# Shaping a nanobody interface against Cardiobacterium NosL

The starting design is a nanobody (VHH) that sits over a loop of NosL from Cardiobacterium, meeting it with its three CDRs and part of its framework. The target sequence may represent a single domain of the protein. None of these binders has been made or assayed, so every structure and outcome here is a prediction.

Target sequence: MKTLITPLALALLLTACGDDKPTAAAEPVATIPTDARDYFNQMGVSDTGGSKGQVRRSDNGETLWFDSVRTTLTYLRLPETANQPLTAWVSAHDNAAQWLAVNDAWYVHTPEAPQLIGKDDYFPFADKAAAEKFAGEHQGKILRASDISEQELQL

Starting design: DVQLVESGGGLVQAGGSLGLSCAASGTISGENTMGWYRQAPGKQREMVATSLEDILIEYADSAKGRFTISRDNAKNTVYLQMNSLKPEDTAVYYCNYILHRGLEPPEQYWGQGTQVTVSS

Predicted structure:
């Protein structure tokens, strides 16, 4: 699963990428590679609705992709990953080009999610007021990443 | 290496029910995602349902409300209960096993498939 090394990454002409110490300030990858697949279910990340996730290993700069907020947060909470040097972002619901650090986002969870995006998932926002408005419009509740436990992620 | 054995396919009348099972064996220690995919003649293989351990379950829209995925982790077995079957559910159903490797890319394995035929 080295789809991150395939066409899109090559299109960026990353001639400066050293293998050992590319520990530049962690920045999200702006564009999801067209062949990116969710780490857990191997579905194409761009093939489903809703917000997406990316997780970066600080030690080597590799990025893993996730087709939902649920799978992104689940990855971060696994025993073998929870204490590893990882940086993670989710795409904002009201601006898919904007990547939000997982712990900085305001999440809305609504029973209307399947109608809105085709699946049960969380809706990340950069701005609390935007999250509050969306929650009010869709009978949602507002959460932070710390409120979304493994039990909360259960269907 | 992981080996997957599907069972439970067959012929059923529209409106009927069918249960599939898939047992995983071999080098299976570690966390995983198991799932069901299907491929009808002339179509691409599509996801039906997946289960990340027993904590995150996802369904294709065509399966929601009719199909239920479940797991028995002690037996490393995944099940798909299919109710209210329609002729368009006719396909070869494949078991899928995705071994999580933490920081490394996962490994993916497929079963040989079991035929489900729904007659009108």
């Amino acid at each position: 699963m080295k789809t991150l090394i395939t066409p899109l990454a090559l299109a960026l002409l990353l001639t400066a990428c050293g293998d050992d110490k590319p520990t530049a300030a962690a920045e999200p990858v702006a564009t999801i590679p067209t062949d990116a697949r969710d780490y857990f279910n191997q579905m194409g990340v761009s093939d489903t609705g809703g917000s997406k996730g990316q997780v970066r290993r600080s030690d080597n700069g590799e990025t893993l992709w996730f087709d939902s907020v649920r799978t992104t947060l689940t990855y971060l909470r696994l025993p073998e990953t929870a204490n590893q040097p990882l940086t993670a972002w989710v795409s904002a619901h009201d601006n898919a080009a904007q990547w939000l650090a997982v712990n900085d986002a305001w999440y809305v969870h609504t029973p209307e999610a399947p109608q809105l995006i085709g699946k049960d998932d969380y809706f990340p926002f950069a701005d609390k007021a935007a999250a509050e408005k969306f929650a009010g419009e869709h009978q949602g509740k507002i959460l932070r990443a710390s409120d979304i436990s493994e039990q909360e992620l259960q269907l | 290496d992981v080996q997957l054995v599907e069972s439970g396919g067959g012929l059923v009348q529209a409106g009927g029910s069918l249960g599939l099972s898939c047992a995983a064996s071999g080098t299976i220690s570690g966390e995983n995602t198991m799932g069901w995919y299907r491929q009808a003649p002339g179509k691409q293989r599509e996801m039906v349902a997946t289960s990340l351990e027993d904590i995150l379950i996802e369904y294709a829209d065509s399966a929601k409300g009719r199909f239920t995925i479940s797991r028995d982790n002690a037996k490393n077995t995944v099940y798909l209960q299919m109710n209210s079957l329609k002729p368009e559910d006719t396909a070869v159903y494949y078991c899928n096993y995705i071994l999580h490797r933490g920081l490394e890319p996962p490994e993916q394995y497929w079963g040989q498939g079991t035929q489900v035929t729904v007659s009108s």

Residues are numbered sequentially along each chain, without an antibody numbering scheme.

The center of the site is the target loop from Y39 to M43. Binder T33 and Y37 hydrogen-bond to its backbone, while binder M47, L52, I98, H100, P106 and Q108 surround its side chains. In CDR2, L56 rests on the target helix at R70 and T71. In CDR3, L103 lies against target R57, Q84 and L86, and E104 forms a salt bridge with R57. Each variant is made from the working design, the best so far, and compared with it.

## CDR2 and the flanks of CDR3

The first variant swaps I to L at position 55, where the binder's isoleucine only grazes target T74 and L153 to L155. It ranks about level with the starting design, which stays in place. Leucine brushes the same end of the target chain, though no longer T74. So light a contact probably does little to distinguish two isomers.

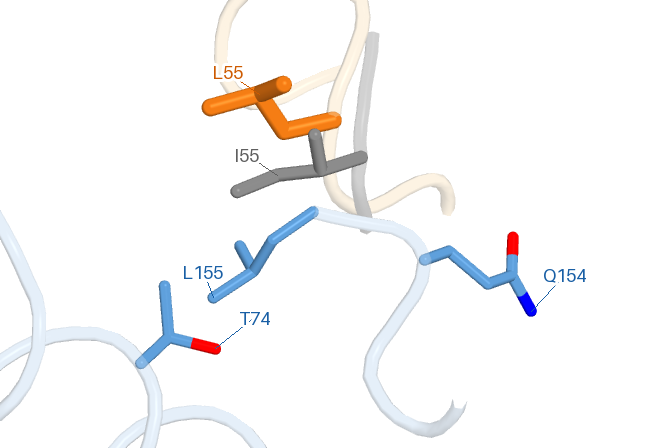
I to L at position 55 near target T74, Q154 and L155, with the old side chain gray, the new one orange and target residues blue. Only one of the repeated predictions is pictured each time, with dashes for its possible hydrogen bonds; the description keeps to bonds found in a majority of the models.

Two CDR3 swaps come together next: I to F at position 98 and P to L at position 106. Binder I98 lies against target N41 and Q42, and P106 against target Y39. The variant ranks far lower and is dropped. It cannot be placed reliably on the target, so its contacts are unknown. Crowding from the phenyl ring or loss of proline's stiffness could be responsible.

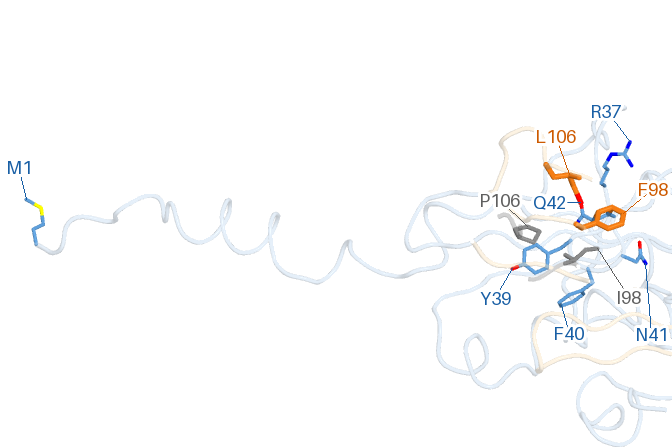
I to F at position 98 and P to L at position 106, beside target Y39, F40, N41 and Q42.

In CDR2, L to F at position 52 is paired with E to R at position 58. The leucine touches target F40 and T74, while the glutamate hydrogen-bonds to target N41 and sits near the like charge of D67. This pair ranks higher and becomes the working design.

Binder F52 now meets target F40 and L78, and R58 lies along target M43 and forms a salt bridge with D67. Nearby, binder T50 gains contact with target N41, and binder L56 with target F40 and T74. Relief of charge repulsion and fuller hydrophobic packing are both plausible causes, and neither swap can take the credit alone.

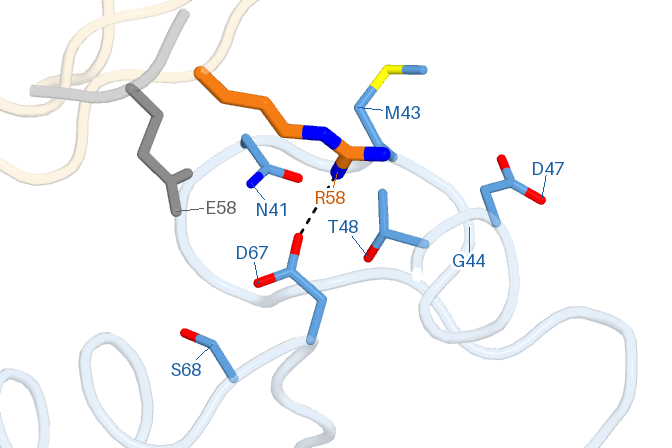
E to R at position 58, with target N41, M43 and D67 among the surrounding residues.

The next swap is L to F at position 56, whose leucine nestles among target F40, R70, T71 and T74. The result ranks far lower, and leucine stays. No dependable bound arrangement emerges. A likely explanation is that the space between the target's loop and helix cannot take a rigid aromatic ring.

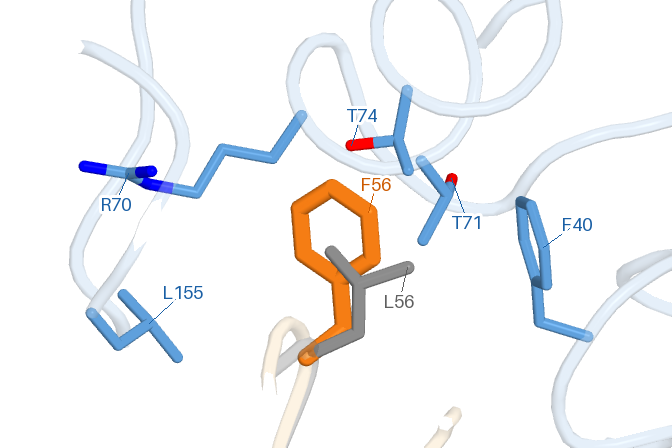
L to F at position 56, overlaid on the earlier design's pose, with target F40, R70, T71 and T74.

Another variant takes L to N at position 56, changing the same contact with target F40 and the helix. It too ranks far lower and is set aside. Its placement is again uncertain. Asparagine is close to leucine in size, so the probable cost is putting a polar amide where a hydrocarbon was packed.

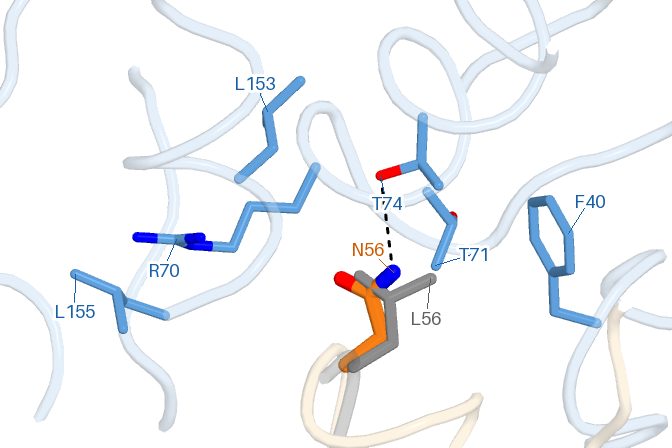
L to N at position 56 amid target F40, R70, T71 and T74.

## CDR1 and CDR3

In CDR1 the swap is E to R at position 31, where the binder's glutamate lies close to another acid, target E80. The variant ranks far higher and is carried forward as the working design. Arginine forms a salt bridge with E80 and lays its long side chain along target L78, P79 and E80. This single swap appears to turn repulsion into attraction while also covering more of the target surface.

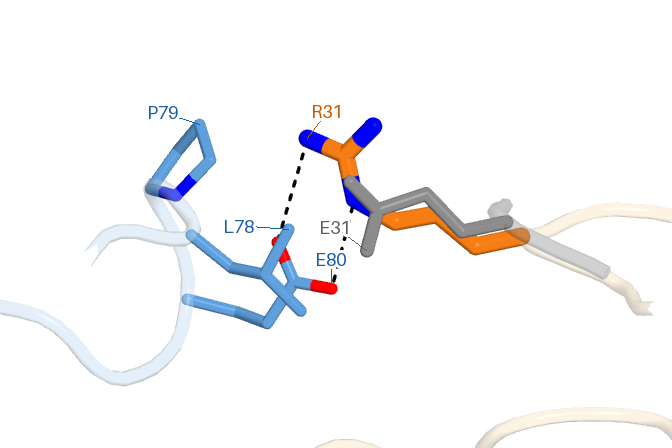
E to R at position 31 beside target L78, P79 and E80.

I to V at position 98 shortens a binder side chain that touches target N41 and Q42. The ranking hardly moves, and isoleucine is kept. Valine holds on to Q42 but not N41, which suggests that the extra reach contributes little.

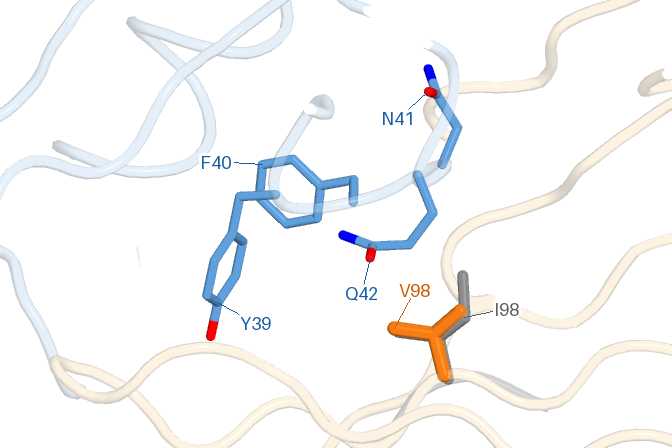
I to V at position 98 against the target loop from Y39 to Q42.

R to H at position 31 replaces the arginine that spans target L78 to E80 and pairs with the acid. Histidine ranks lower, so R31 remains. The ring still touches L78 and hydrogen-bonds to E80, and binder F52 picks up target T74, but the salt bridge and the P79 contact are gone. Being shorter and mostly uncharged, histidine probably supplies only part of what arginine offers.

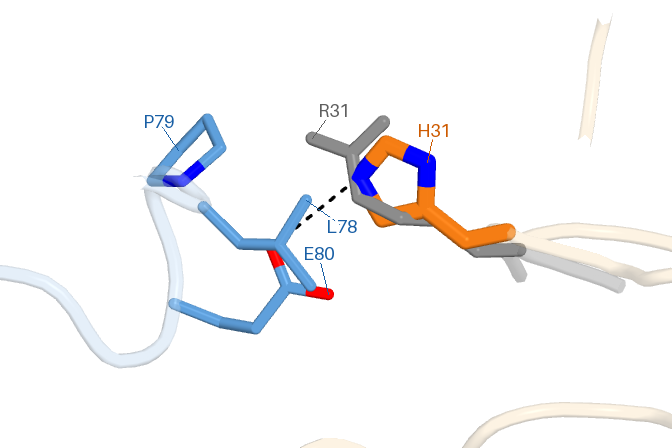
R to H at position 31 with target L78, P79 and E80.

At position 101 the swap is R to W. The binder's arginine engages target Y39 through a backbone hydrogen bond. This variant ranks much the same and is not adopted. Tryptophan only skims Y39, and the hydrogen bond is no longer seen. Neither side chain seems to do much at the interface, so the large ring brings no evident benefit.

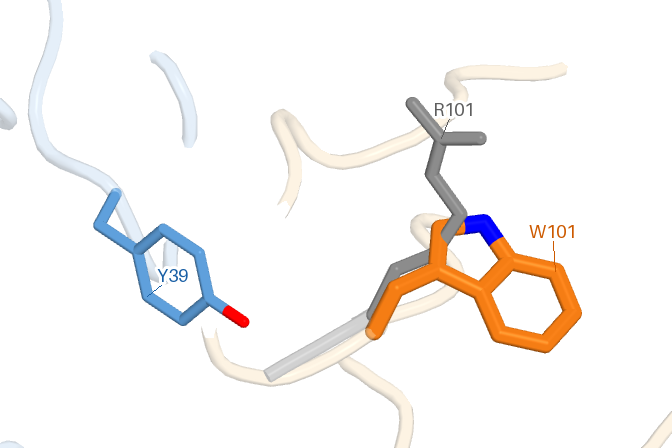
R to W at position 101 next to target Y39.

## CDR2 between the target loop and helix

One variant exchanges two residue types, with F to R at position 52 and R to F at position 58. Beforehand, the phenylalanine contacts target F40 and L78, and the arginine pairs with target D67. The exchange ranks far lower and is discarded.

Binder R52 touches target L78 and bridges to E80 but leaves F40, while binder F58 meets target T71 and cannot pair with D67. CDR1 suffers too: R31 loses target L78, and T33 loses both its hydrogen bond and its packing with target F40. The new salt bridge apparently cannot make up for the disruption around F40, although the two swaps' shares are unresolved.

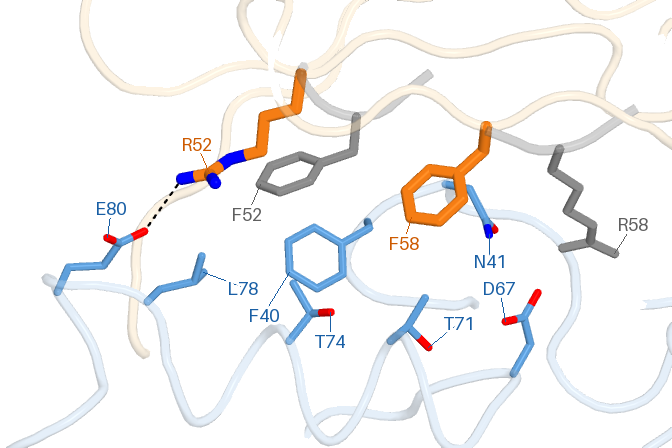
F to R at position 52 and R to F at position 58, with target F40, D67, T71, L78 and E80.

F to I at position 52 puts a branched hydrocarbon in place of the ring that lies on target F40 and L78. The two designs rank about equally, and F52 stays. Isoleucine keeps only the F40 contact. Binder R31 also stops packing against target E80, and binder L56 draws away from target F40 and T71. A nonpolar group against F40 may be enough here, aromatic or not.

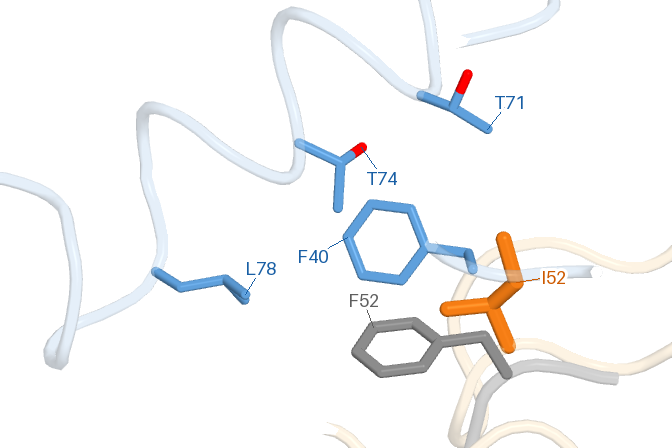
F to I at position 52 near target F40, T71, T74 and L78.

L to I at position 56 moves the branch point of the side chain lodged among target F40, R70, T71 and T74. It ranks lower, leaving leucine in the working design. Isoleucine no longer reaches R70, and binder F52 loses target L78. Together with the phenylalanine and asparagine results, this suggests a site sensitive to shape as well as to size and polarity.

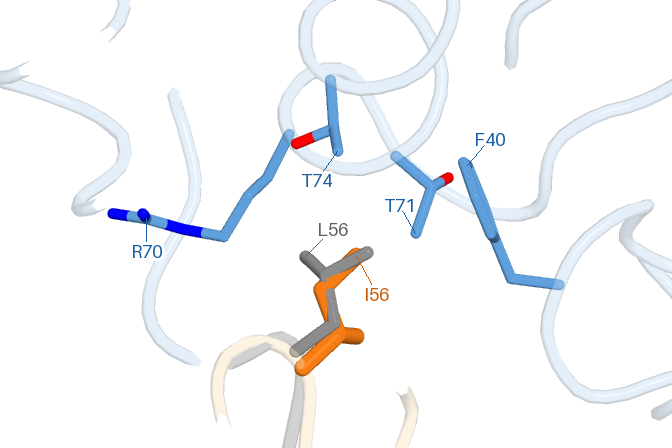
L to I at position 56 among target F40, R70, T71 and T74.

F to Y at position 52 adds a hydroxyl to the ring touching target F40 and L78. The tyrosine variant ranks lower and is not kept. Both ring contacts survive, and binder H100 gains a hydrogen bond to the target F40 backbone, but binder R31 loses its packing against target L78 and E80. The hydroxyl may unsettle the arginine's fit, as R31 also loses L78 in the variant carrying R52.

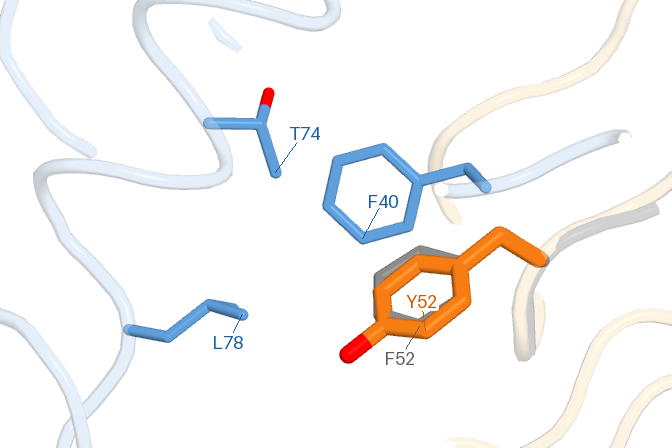
F to Y at position 52 beside target F40, T74 and L78.

Next comes R to L at position 58, where the binder's arginine forms a salt bridge with target D67. The ranking is essentially unchanged, and R58 is retained. Leucine makes only glancing contact with target N41 and M43. The salt bridge therefore looks dispensable. If this position contributes to the earlier paired gain, removing the glutamate may matter more than adding a positive charge.

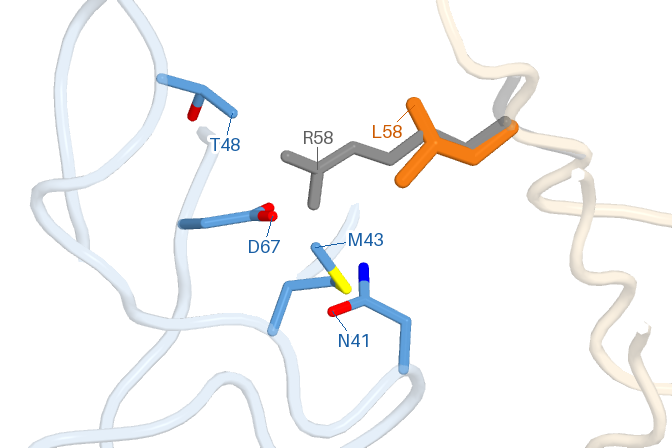
R to L at position 58 with target N41, M43, T48 and D67.

## CDR3 over the central loop, and the CDR2 rim

H to Q at position 100 changes a binder residue whose ring rests against target Y39 and F40. This variant ranks lower, so histidine stays. Glutamine touches both residues and adds hydrogen bonds to their backbones. Further along CDR3, however, R101 loses its hydrogen bond to target Y39, L103 its contact with target L86, and E104 its salt bridge with target R57. The local gain seems to come at the expense of the rest of the loop.

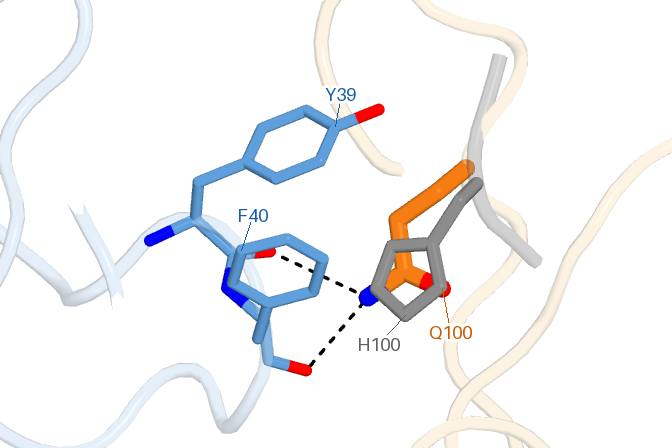
H to Q at position 100 against target Y39 and F40.

I to P at position 98 is combined with P to G at position 106. In the working design, I98 contacts target N41 and Q42, and P106 contacts target Y39 and Q42. The combination ranks far lower and is dropped. There is no trustworthy model of the complex to inspect. Proline removes a backbone hydrogen-bond donor and glycine adds flexibility, so either could disturb the shape of CDR3.

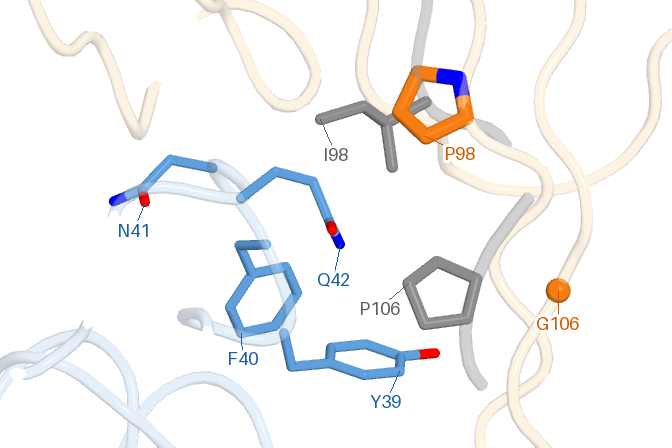
I to P at position 98 and P to G at position 106, with target Y39 to Q42.

Another pair is I to Q at position 55 and H to E at position 100. Here the isoleucine leans on target Q154 and L155, and the histidine on target Y39 and F40. The variant ranks on a par with the working design, which is unchanged.

Binder Q55 keeps target Q154, while binder E100 touches target Y39 and L78 and approaches the like charge of E80. Binder I98 gains target F40, binder E104 gains a backbone hydrogen bond to target Y39, and binder R31 loses its packing against E80. Unlike the Q100 variant, this one preserves the neighboring CDR3 contacts, which may explain the difference, though the two swaps could also offset each other.

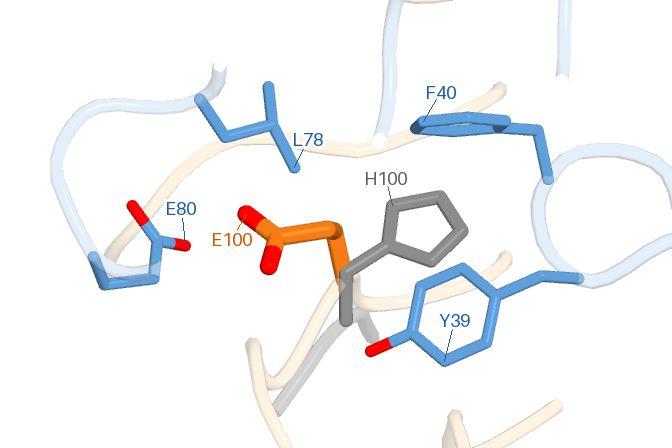
H to E at position 100 near target Y39, F40, L78 and E80.

I to L at position 98 rearranges the side chain lying against target N41 and Q42. It ranks neither clearly higher nor lower, and I98 remains. Leucine contacts only Q42, and binder Q108 loses its own contact with that target residue. As with valine, a modest aliphatic side chain seems sufficient.

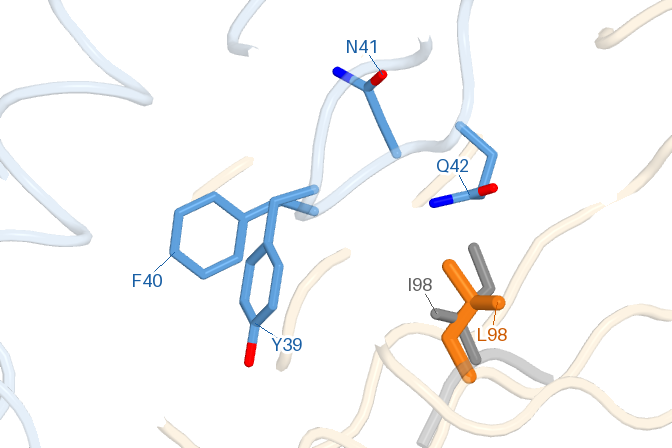
I to L at position 98 beside target Y39, F40, N41 and Q42.

## The whole interface

The best design overall carries E to R at position 31, L to F at position 52 and E to R at position 58. It ranks far higher than the start, and its interface is predicted with confidence.

Final design: DVQLVESGGGLVQAGGSLGLSCAASGTISGRNTMGWYRQAPGKQREMVATSFEDILIRYADSAKGRFTISRDNAKNTVYLQMNSLKPEDTAVYYCNYILHRGLEPPEQYWGQGTQVTVSS

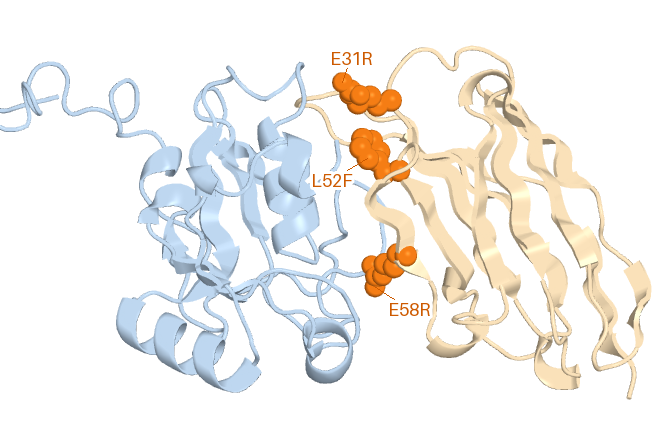
The final complex, with the target pale blue, the binder pale orange and the side chains that differ from the start as orange spheres.

The predictions favor a binder that encloses the target's Y39 to M43 loop and respects the acids on either side of it. The clearest gain in predicted binding comes from arginine at binder position 31, which offers both a charge for target E80 and the length to lie along L78 and P79. Binder position 56 favors leucine against target F40 and the helix, over each alternative tried. Binder position 52 suits a nonpolar side chain against F40, either phenylalanine or isoleucine. At position 58, near target D67, arginine and leucine fare alike, and an acid is probably best avoided.

In CDR3, the predictions accept isoleucine, valine or leucine at position 98 and prefer histidine to glutamine at 100. Keeping P106 is prudent, although it is only ever replaced together with I98. Binder positions 55 and 101 tolerate the swaps tried. The changes to avoid are an acid at 31, a larger, polar or differently branched residue at 56, a polar group at 52, and paired swaps likely to reshape CDR3. A new hydrogen bond or salt bridge is not expected to improve binding if neighboring contacts are lost to make it.